# An antibody Fv against excinuclease ABC subunit C

An arginine on one of the target's helices stands at the center of this site, with light-chain loops gathered around it and an aspartate next door facing the heavy chain. The target is excinuclease ABC subunit C from Rhodohalobacter, possibly a single domain of it. All structures and binding outcomes here come from computation, and none has been measured.

Target: MKYYLYILQSKVKETYYVGMSNDPDRRLHFHNTDNRKAHTSRYRPWKIAYSHPLESKKEAIAAESKVKSWKSKKMIRLLIEDVINIEDYL

Starting Fv: VH: EVQLVESGGGLVQPGGSLRLSCATSGFILAEYRMSWVRQPPGKALEWLGFIVNYGRTTTTEYSASVKGRFSISRDNSQSILYLQMNTLRAEDSATYYCARYDRLILELAYWGQGTSVTVSS VL: DIVMTQSPSSLAVSAGEKVTMSCKSSQSVLDEELEKNFLAWYQQKPGQSPKLLIYWASTRASGVPDRFTGSGSGTDFTLTINGVQAEDLAVYYCKQSYELPTFGGGTKLELK

A model of the two together, with the target as the first chain:
Amino acid sequence: MKYYLYILQSKVKETYYVGMSNDPDRRLHFHNTDNRKAHTSRYRPWKIAYSHPLESKKEAIAAESKVKSWKSKKMIRLLIEDVINIEDYL
Amino acid sequence: EVQLVESGGGLVQPGGSLRLSCATSGFILAEYRMSWVRQPPGKALEWLGFIVNYGRTTTTEYSASVKGRFSISRDNSQSILYLQMNTLRAEDSATYYCARYDRLILELAYWGQGTSVTVSS
Amino acid sequence: DIVMTQSPSSLAVSAGEKVTMSCKSSQSVLDEELEKNFLAWYQQKPGQSPKLLIYWASTRASGVPDRFTGSGSGTDFTLTINGVQAEDLAVYYCKQSYELPTFGGGTKLELK
């Protein structure tokens, strides 16, 4: 079973959501429909801007943590545009 | 109206190859996850794999039963989904369906009528 | 892979009767964040393509009559047809989509 680092991009503001899942479409559905979190509700709708398969759940968790640690929209844009590869930072 | 039409089935020898097509209309193929599902005569449905695009990436996944032998691709400009089947075996004999994922309900809601493949000496 | 086990493999009932069939998964198909079970039921009439009946264990797809009811959670699921009609002659498949999709072996419904 593959696991994915995924990045959602808001269609209404340049803002990103970083996560990991075995099914990014399921997570997209959650963030576009769940009303329990103000951040994701506020910037709806979302789209999947990036997905990168990893060999294990542990690697996907590490990738998610790494990208979140950057706290940088610039670095996220570089991932989305395939200018940098997440595996080089793991 | 969403339409899916499979073609390219037929008789093929064991070890042979065959490419199936799924002509699509009523939606933009590039925007949707598409699956192939097969059904041997008198037997259960078996999901084979999907293709989807996320951003600039194309992602495919396959069932263990066909991984390494089958590949899914598509020509988005022509709205055609493909299943390339290599190293065919008798157990690959089945009706093959293409199906479109409904993003609102996260399930395969649109199915073609199927195309028949027979792998026989 | 998540193994889906359906029972019975076949059954025969009279029109108007209540039918219950079972689907069990080898591990939970509940997504706890979404609070949804990724379990669907499909109907396949003779000579036809599969038709989605139920998704998320208990939600009827558009156009599906009220007599079809899905229930269950986690690993144990049931499809109930309350007042079987002649047009319900079909094979019924459950499918999980929590991981890479797998189908059950099917339950064949026959009318006497």
């Amino acid at each position: 079973m593959k696991y994915y680092l995924y990045i959602l991009q808001s269609k209404v503001k340049e803002t990103y959501y970083v996560g990991m899942s075995n099914d990014p479409d399921r997570r997209l559905h959650f963030h576009n429909t769940d009303n329990r979190k103000a951040h994701t509700s506020r910037y709806r709708p979302w789209k999947i801007a990036y997905s990168h398969p990893l060999e294990s759940k542990k690697e996907a968790i590490a990738a998610e943590s790494k990208v979140k640690s950057w706290k940088s929209k610039k670095m996220i844009r570089l991932l989305i545009e395939d200018v940098i590869n997440i595996e080089d930072y793991l | 109206e969403v339409q899916l039409v499979e073609s390219g089935g037929g008789l093929v020898q064991p070890g042979g190859s065959l490419r199936l097509s799924c002509a699509t209309s009523g939606f933009i193929l590039a925007e949707y996850r598409m699956s192939w599902v097969r059904q041997p005569p008198g037997k259960a449905l078996e999901w084979l794999g999907f293709i989807v695009n996320y951003g600039r990436t194309t992602t495919t996944e396959y069932s263990a039963s066909v991984k390494g032998r089958f590949s899914i691709s598509r020509d988005n400009s022509q709205s055609i989904l493909y299943l390339q089947m290599n190293t065919l075996r008798a157990e690959d004999s089945a009706t093959y369906y293409c199906a479109r994922y409904d993003r609102l309900i996260l399930e395969l809601a649109y199915w073609g009528q199927g195309t028949s493949v027979t792998v026989s000496s | 892979d998540i193994v889906m086990t359906q029972s019975p493999s076949s059954l025969a009932v009279s029109a108007g009767e209540k039918v219950t069939m079972s689907c069990k998964s080898s591990q939970s198909v509940l997504d706890e964040e979404l609070e949804k079970n990724f379990l669907a039921w499909y109907q396949q009439k003779p000579g036809q393509s599969p038709k989605l009946l139920i998704y998320w264990a208990s939600t009827r797809a558009s156009g599906v009559p009220d007599r079809f009811t899905g229930s269950g959670s986690g690993t144990d699921f049931t499809l109930t047809i309350n007042g079987v009609q002649a047009e319900d002659l079909a094979v019924y498949y459950c499918k999980q989509s929590y991981e890479l999709p797998t189908f059950g072996g099917g339950t064949k419904l026959e009318l006497k």

Binder residues are marked HC (heavy chain) or LC (light chain) and numbered sequentially along each chain; unmarked residues are the target's. Each mutant is made from, and compared with, the working design, meaning the best so far.

## HC Arg33 to lysine

This mutant has lysine in place of HC Arg33, which forms salt bridges from CDR-H1 to Asp23 and Asp25. The change appears inconsequential for predicted binding. Lysine keeps only the Asp25 bridge, which may be enough.

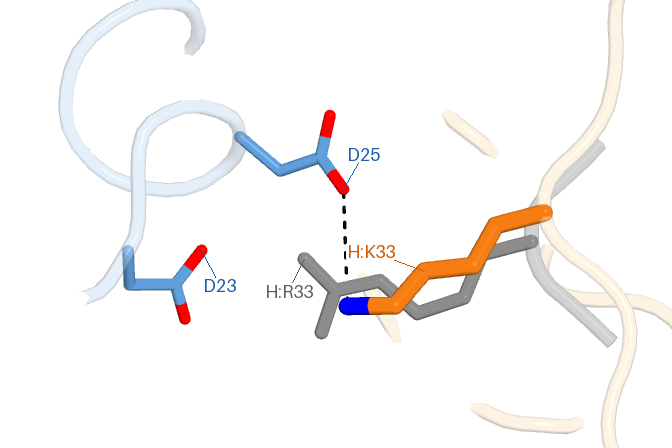
Lysine in place of HC Arg33 near Asp23 and Asp25, with the old side chain gray, the new one orange and target residues blue. Here and below, any dashes link polar atoms that lie close in one sampled model; the text counts only contacts that most of the models share.

## LC Phe38 to aspartate

Aspartate goes in place of LC Phe38, which lies against Arg26 in CDR-L1. The short version: likely worse binding, as modelled. A salt bridge to Arg26 forms, but LC Tyr98 loses that arginine and LC Trp56 loses His29. The ring probably supports packing that a charge cannot replace.

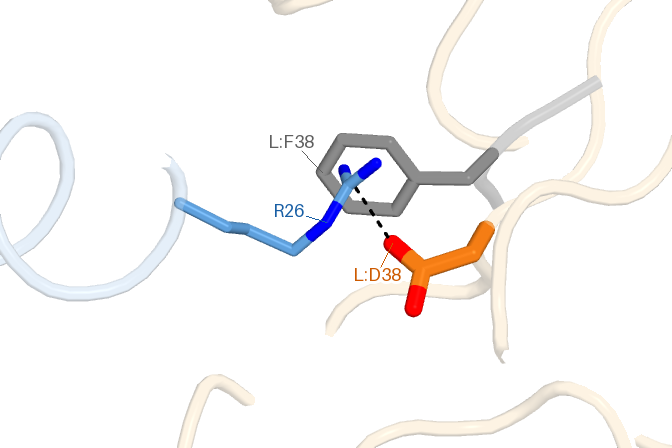
Aspartate in place of LC Phe38, with Arg26.

## LC Leu34 to aspartate

Here aspartate stands in place of LC Leu34, a CDR-L1 residue touching Arg26 and Phe30. The predicted binding call is unchanged. Aspartate keeps Phe30, pairs with Arg27 and hydrogen-bonds through backbone with Arg36. Leaving Arg26 and approaching the target's own Asp34 may cancel those gains.

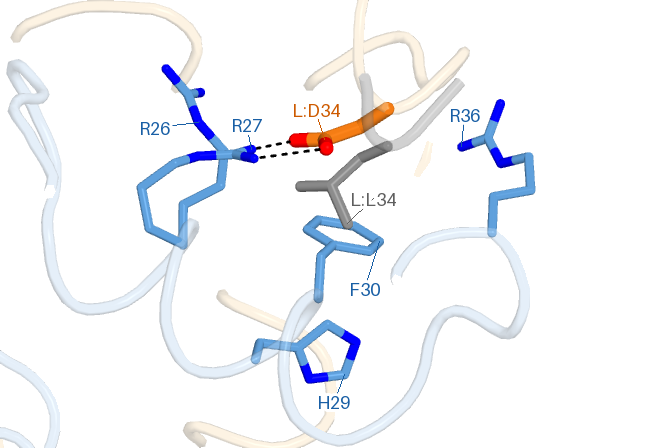
Aspartate in place of LC Leu34, with Arg26, Arg27, Phe30 and Arg36.

## HC Leu104 to glutamate

The change is glutamate in place of HC Leu104, which only grazes His29 from CDR-H3. It appears beneficial to predicted binding and joins the working design. Glutamate is just as peripheral, so contacts do not explain the gain. An acid may suit the nearby basic helix.

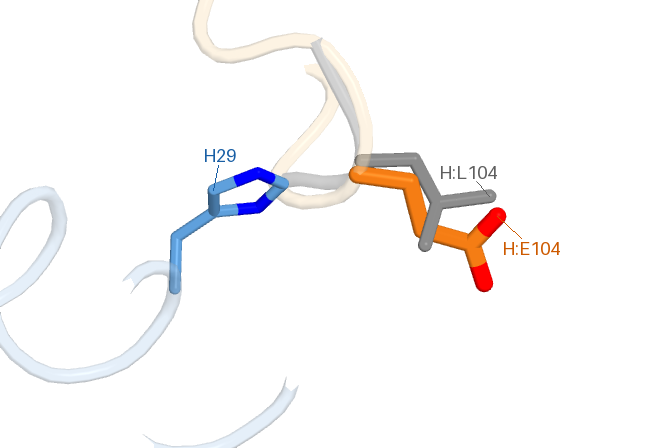
Glutamate in place of HC Leu104, with His29.

## HC Leu106 to tyrosine

This mutant has tyrosine in place of HC Leu106, which rests on Arg26 and His29 from CDR-H3. In short, the model expects worse binding. Tyrosine keeps both and hydrogen-bonds to the Asp25 backbone, but HC Tyr54 loses its Asp25 hydrogen bond, HC Tyr101 leaves Asp25 and LC Trp56 leaves His29. The ring may crowd its neighbors.

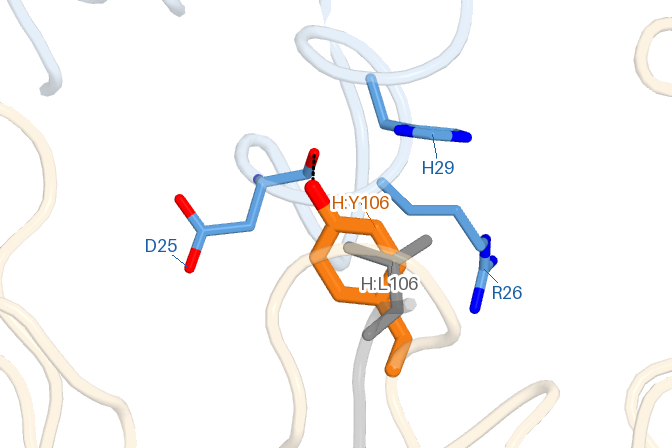
Tyrosine in place of HC Leu106, with Asp25, Arg26 and His29.

## HC Tyr54 and HC Gly55 to arginine

Arginines go in place of HC Tyr54 and HC Gly55 in CDR-H2. The tyrosine covers Pro24, Asp25, Ile48 and Ser51 and hydrogen-bonds to Asp25; the glycine skims Ile48 and Ala49. Predicted binding is weakened. HC Arg54 pairs with Asp25 and HC Arg55 reaches the Ala49 and Ile80 backbones, while HC Tyr101 leaves Asp25. Losing either the ring or glycine's flexibility could be responsible.

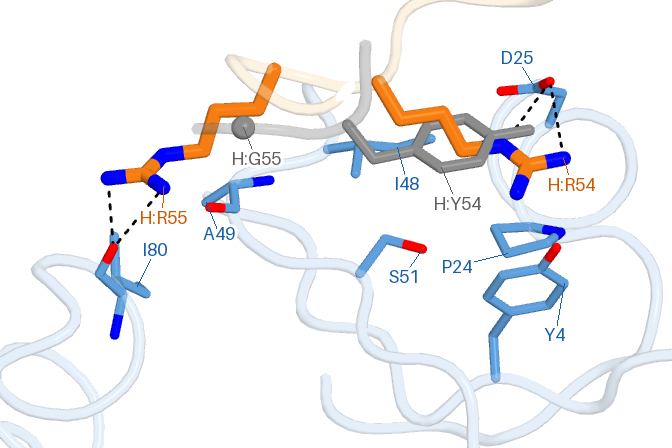
Arginines in place of HC Tyr54 and HC Gly55, with Pro24, Asp25, Ile48, Ala49, Ser51 and Ile80.

## LC Glu33 to aspartate

Aspartate stands in place of LC Glu33, which pairs with Arg27, touches Phe30 and hydrogen-bonds through backbone with Arg36. This appears inconsequential for modelled binding. The shorter acid keeps all these contacts, so length seems unimportant.

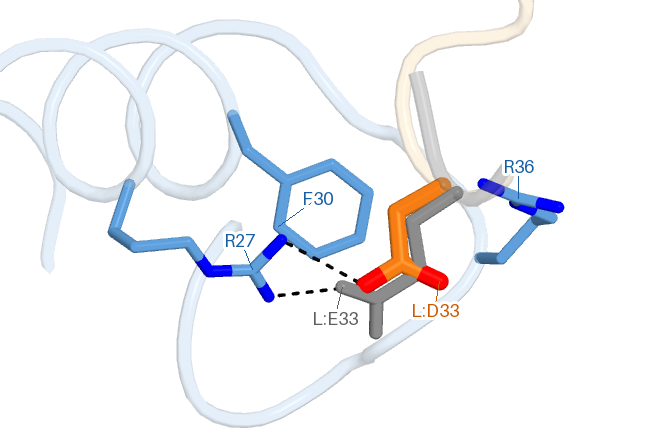
Aspartate in place of LC Glu33, with Arg27, Phe30 and Arg36.

## HC Tyr54 to isoleucine

This mutant has isoleucine in place of HC Tyr54, the ring spanning Pro24, Asp25, Ile48 and Ser51. The short version: likely worse binding in the prediction. Isoleucine keeps only Pro24 and Ile48, while HC Thr59 loses Tyr4 and HC Glu61 loses Lys2 and Tyr4. A smaller side chain with no hydrogen-bond donor probably serves this patch poorly.

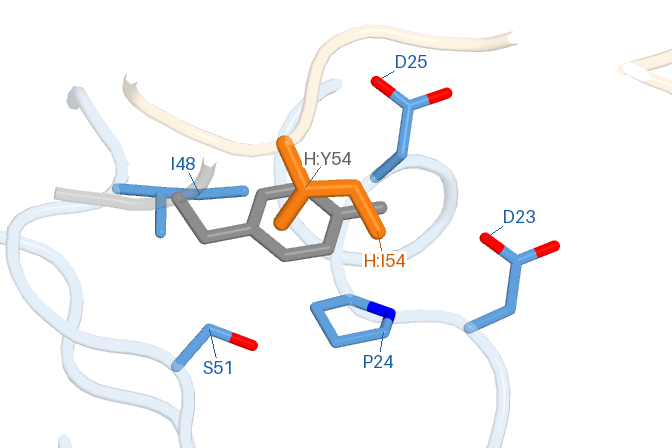
Isoleucine in place of HC Tyr54, with Pro24, Asp25, Ile48 and Ser51.

## LC Glu35 to histidine and LC Glu99 to lysine

Histidine goes in place of LC Glu35, the salt-bridge partner of Arg36, and lysine in place of LC Glu99, which touches Met1. The computed binding call is unchanged. Histidine hydrogen-bonds to Arg36 and lysine still meets Met1. Neither acid seems essential, though opposing effects could cancel.

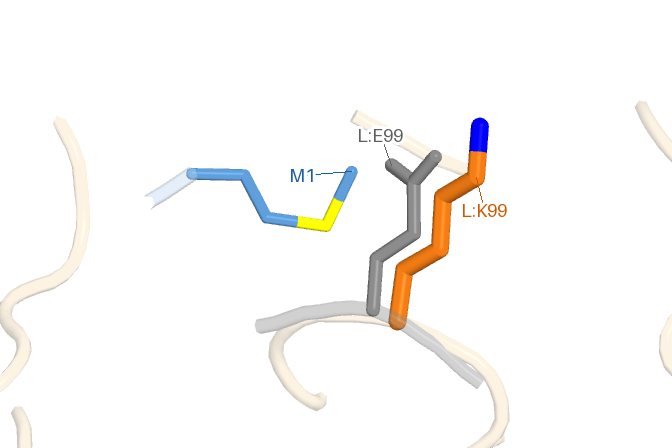
Lysine in place of LC Glu99, with Met1.

## HC Val52 to serine and HC Glu104 to leucine

Serine stands in place of HC Val52, which brushes Asp25, and leucine in place of HC Glu104, at the edge of His29. The pair appears detrimental to predicted binding. Both contacts stay marginal and offer no explanation. Undoing the earlier glutamate gain is a plausible cause; serine's share is unknown.

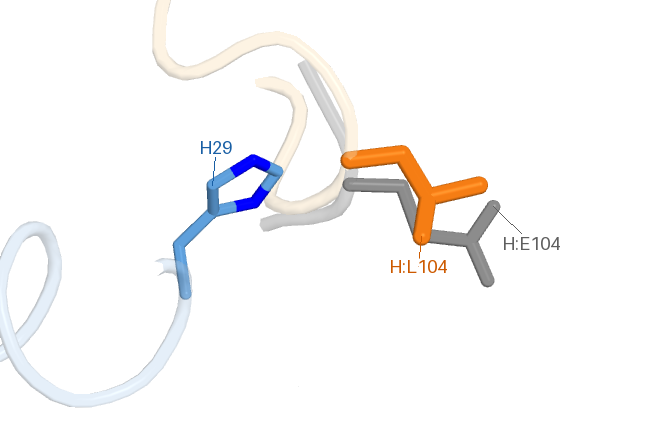
Leucine in place of HC Glu104, with His29.

## LC Tyr98 to phenylalanine

The change is phenylalanine in place of LC Tyr98, which holds Arg26 from CDR-L3 by packing and a backbone hydrogen bond. In short, no change in binding is expected. Both interactions survive, suggesting the hydroxyl is dispensable.

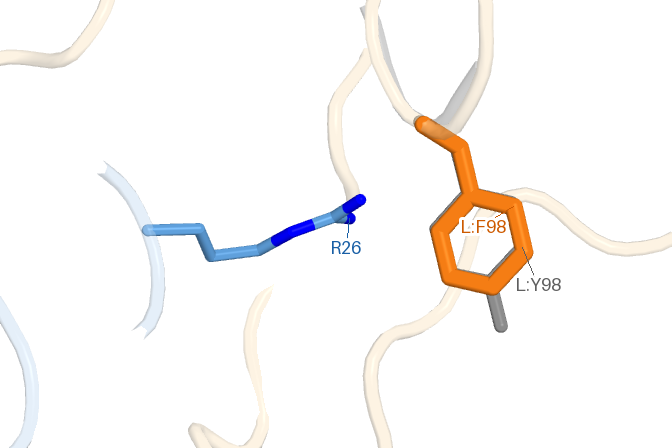
Phenylalanine in place of LC Tyr98, with Arg26.

## HC Tyr54 to isoleucine and LC Phe38 to tyrosine

This mutant combines isoleucine in place of HC Tyr54, the hydrogen-bond partner of Asp25, with tyrosine in place of LC Phe38, beside Arg26. Predicted binding is weakened. LC Tyr38 keeps Arg26, but LC Asp31 loses its bridge to it. Isoleucine touches Tyr4, Pro24, Ile48 and Ser51 yet again misses Asp25. Its earlier result could account for the decline, leaving the tyrosine's effect unresolved.

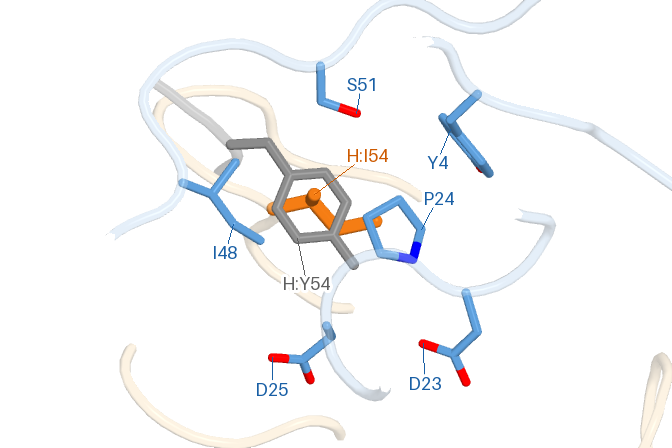
Isoleucine in place of HC Tyr54, with Tyr4, Pro24, Asp25, Ile48 and Ser51.

## HC Arg56 to lysine and LC Tyr98 to isoleucine

Lysine goes in place of HC Arg56, which leans on Glu81, and isoleucine in place of LC Tyr98, which holds Arg26. Together they appear beneficial to predicted binding, and both enter the working design. Lysine only skims Ile80, Glu81 and Asp82. Isoleucine keeps the Arg26 contacts and adds a backbone hydrogen bond with Asn22, while LC Asp31 now also nestles against Arg26. A closer fit there may help, but neither change is tested alone.

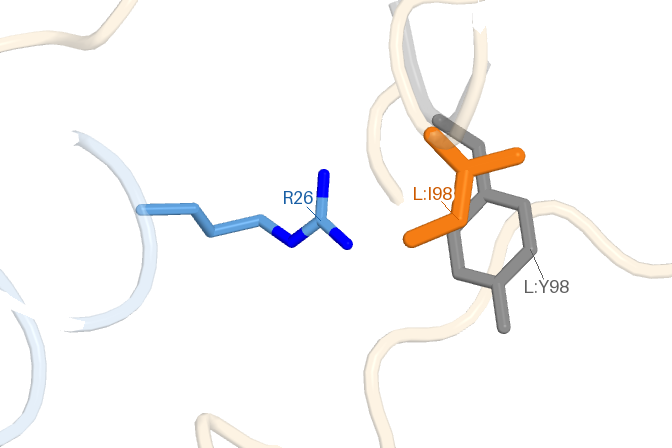
Isoleucine in place of LC Tyr98, with Arg26.

## HC Arg33 to tyrosine

Here tyrosine stands in place of HC Arg33, the partner of Asp23 and Asp25. The short version: likely worse binding, as computed. Tyrosine forms no salt bridge and hardly reaches Asp25. Since lysine is tolerated, positive charge is probably what matters.

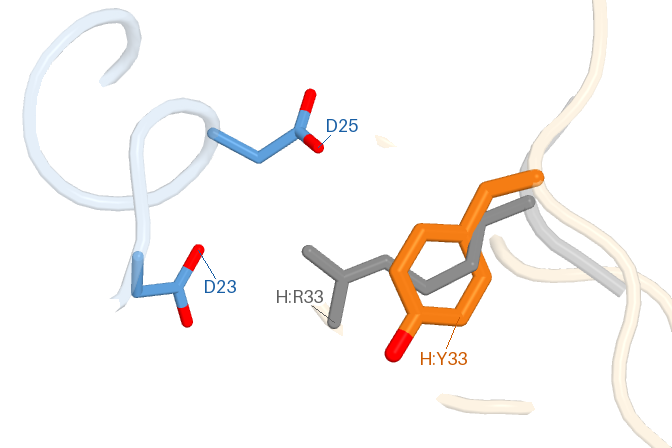
Tyrosine in place of HC Arg33, with Asp23 and Asp25.

## HC Lys56 to tyrosine and LC Leu34 to phenylalanine

This mutant has tyrosine in place of HC Lys56, loosely near Glu81, and phenylalanine in place of LC Leu34, against Arg26 and Phe30. The predicted binding call is unchanged. Tyrosine finds no lasting contact, while phenylalanine adds His29. HC Tyr54 gains Tyr4, but heavy-chain contacts with Asp25 thin out, so gains and losses may balance.

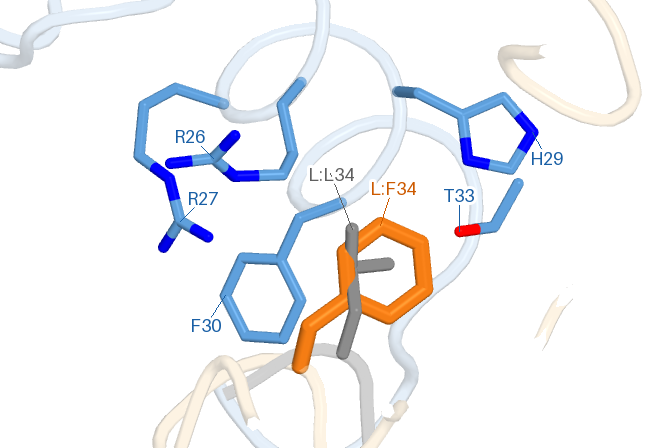
Phenylalanine in place of LC Leu34, with Arg26, His29 and Phe30.

## HC Tyr54 to tryptophan

Tryptophan goes in place of HC Tyr54, which covers Pro24, Asp25, Ile48 and Ser51. It appears beneficial to predicted binding and joins the working design. Tryptophan keeps those contacts, including the Asp25 hydrogen bond, and extends to Tyr4, while HC Thr57 gains a hydrogen bond to the Ser51 backbone. The indole likely offers broader coverage while retaining the donor that isoleucine lacks.

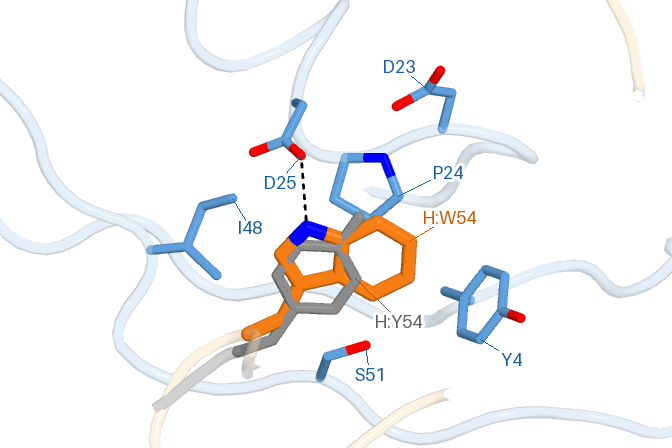
Tryptophan in place of HC Tyr54, with Tyr4, Pro24, Asp25, Ile48 and Ser51.

## HC Arg103 to leucine

The change is leucine in place of HC Arg103, which sits loosely by Asp25 and His29 in CDR-H3. In short, predicted binding likely stays the same. Leucine meets Asp25 and hydrogen-bonds through backbone with His29. That may be offset by HC Thr57 losing Ser51 and HC Tyr101 losing Asp25.

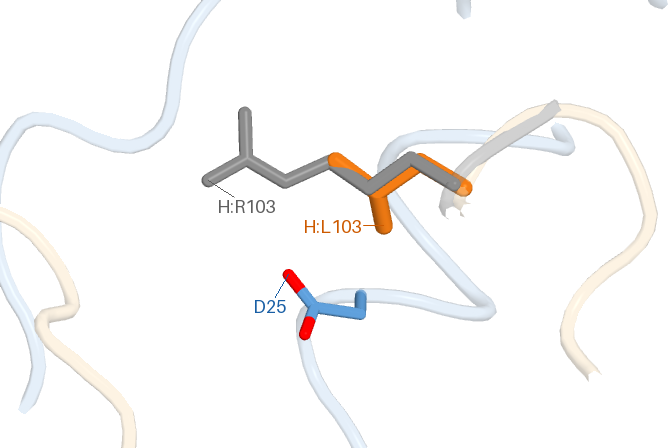
Leucine in place of HC Arg103, with Asp25.

## What the target wants

The best design carries HC Trp54, HC Lys56, HC Glu104 and LC Ile98. It is predicted to bind far better than the starting Fv, and its interface is modelled with confidence.

Final Fv: VH: EVQLVESGGGLVQPGGSLRLSCATSGFILAEYRMSWVRQPPGKALEWLGFIVNWGKTTTTEYSASVKGRFSISRDNSQSILYLQMNTLRAEDSATYYCARYDREILELAYWGQGTSVTVSS VL: DIVMTQSPSSLAVSAGEKVTMSCKSSQSVLDEELEKNFLAWYQQKPGQSPKLLIYWASTRASGVPDRFTGSGSGTDFTLTINGVQAEDLAVYYCKQSIELPTFGGGTKLELK

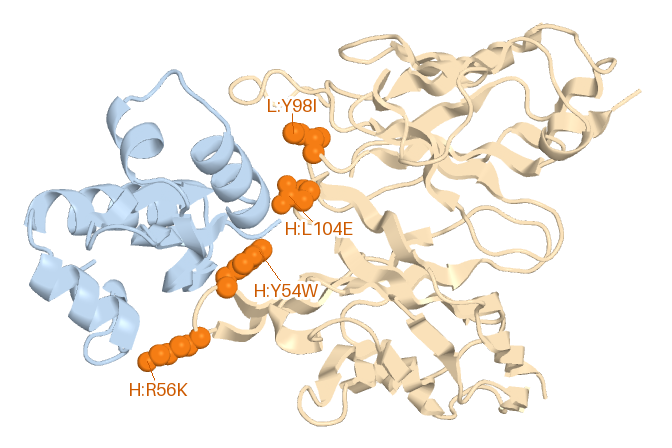
The final complex, with the target pale blue, the binder pale orange and side chains that differ from the start as orange spheres.

Around Asp25, the predictions favor a positive charge at HC 33 and a large aromatic hydrogen-bond donor at HC 54, with tryptophan reaching across Pro24 to the strand residues Tyr4, Ile48 and Ser51.

Around Arg26, they favor nonpolar packing from LC Phe38, HC Leu106 and LC Ile98, the last favored only in combination with HC Lys56. Acids at LC 31 and LC 33 meet Arg26 and Arg27, and either acid serves at LC 33. Glutamate is preferred over leucine at HC 104, while LC 34 and HC 103 accept both charged and nonpolar side chains.

The predictions argue against tyrosine at HC 33 or HC 106, isoleucine at HC 54, paired arginines at HC 54 and HC 55, and aspartate at LC 38. On this surface, a new salt bridge is a poor trade for a well-seated ring.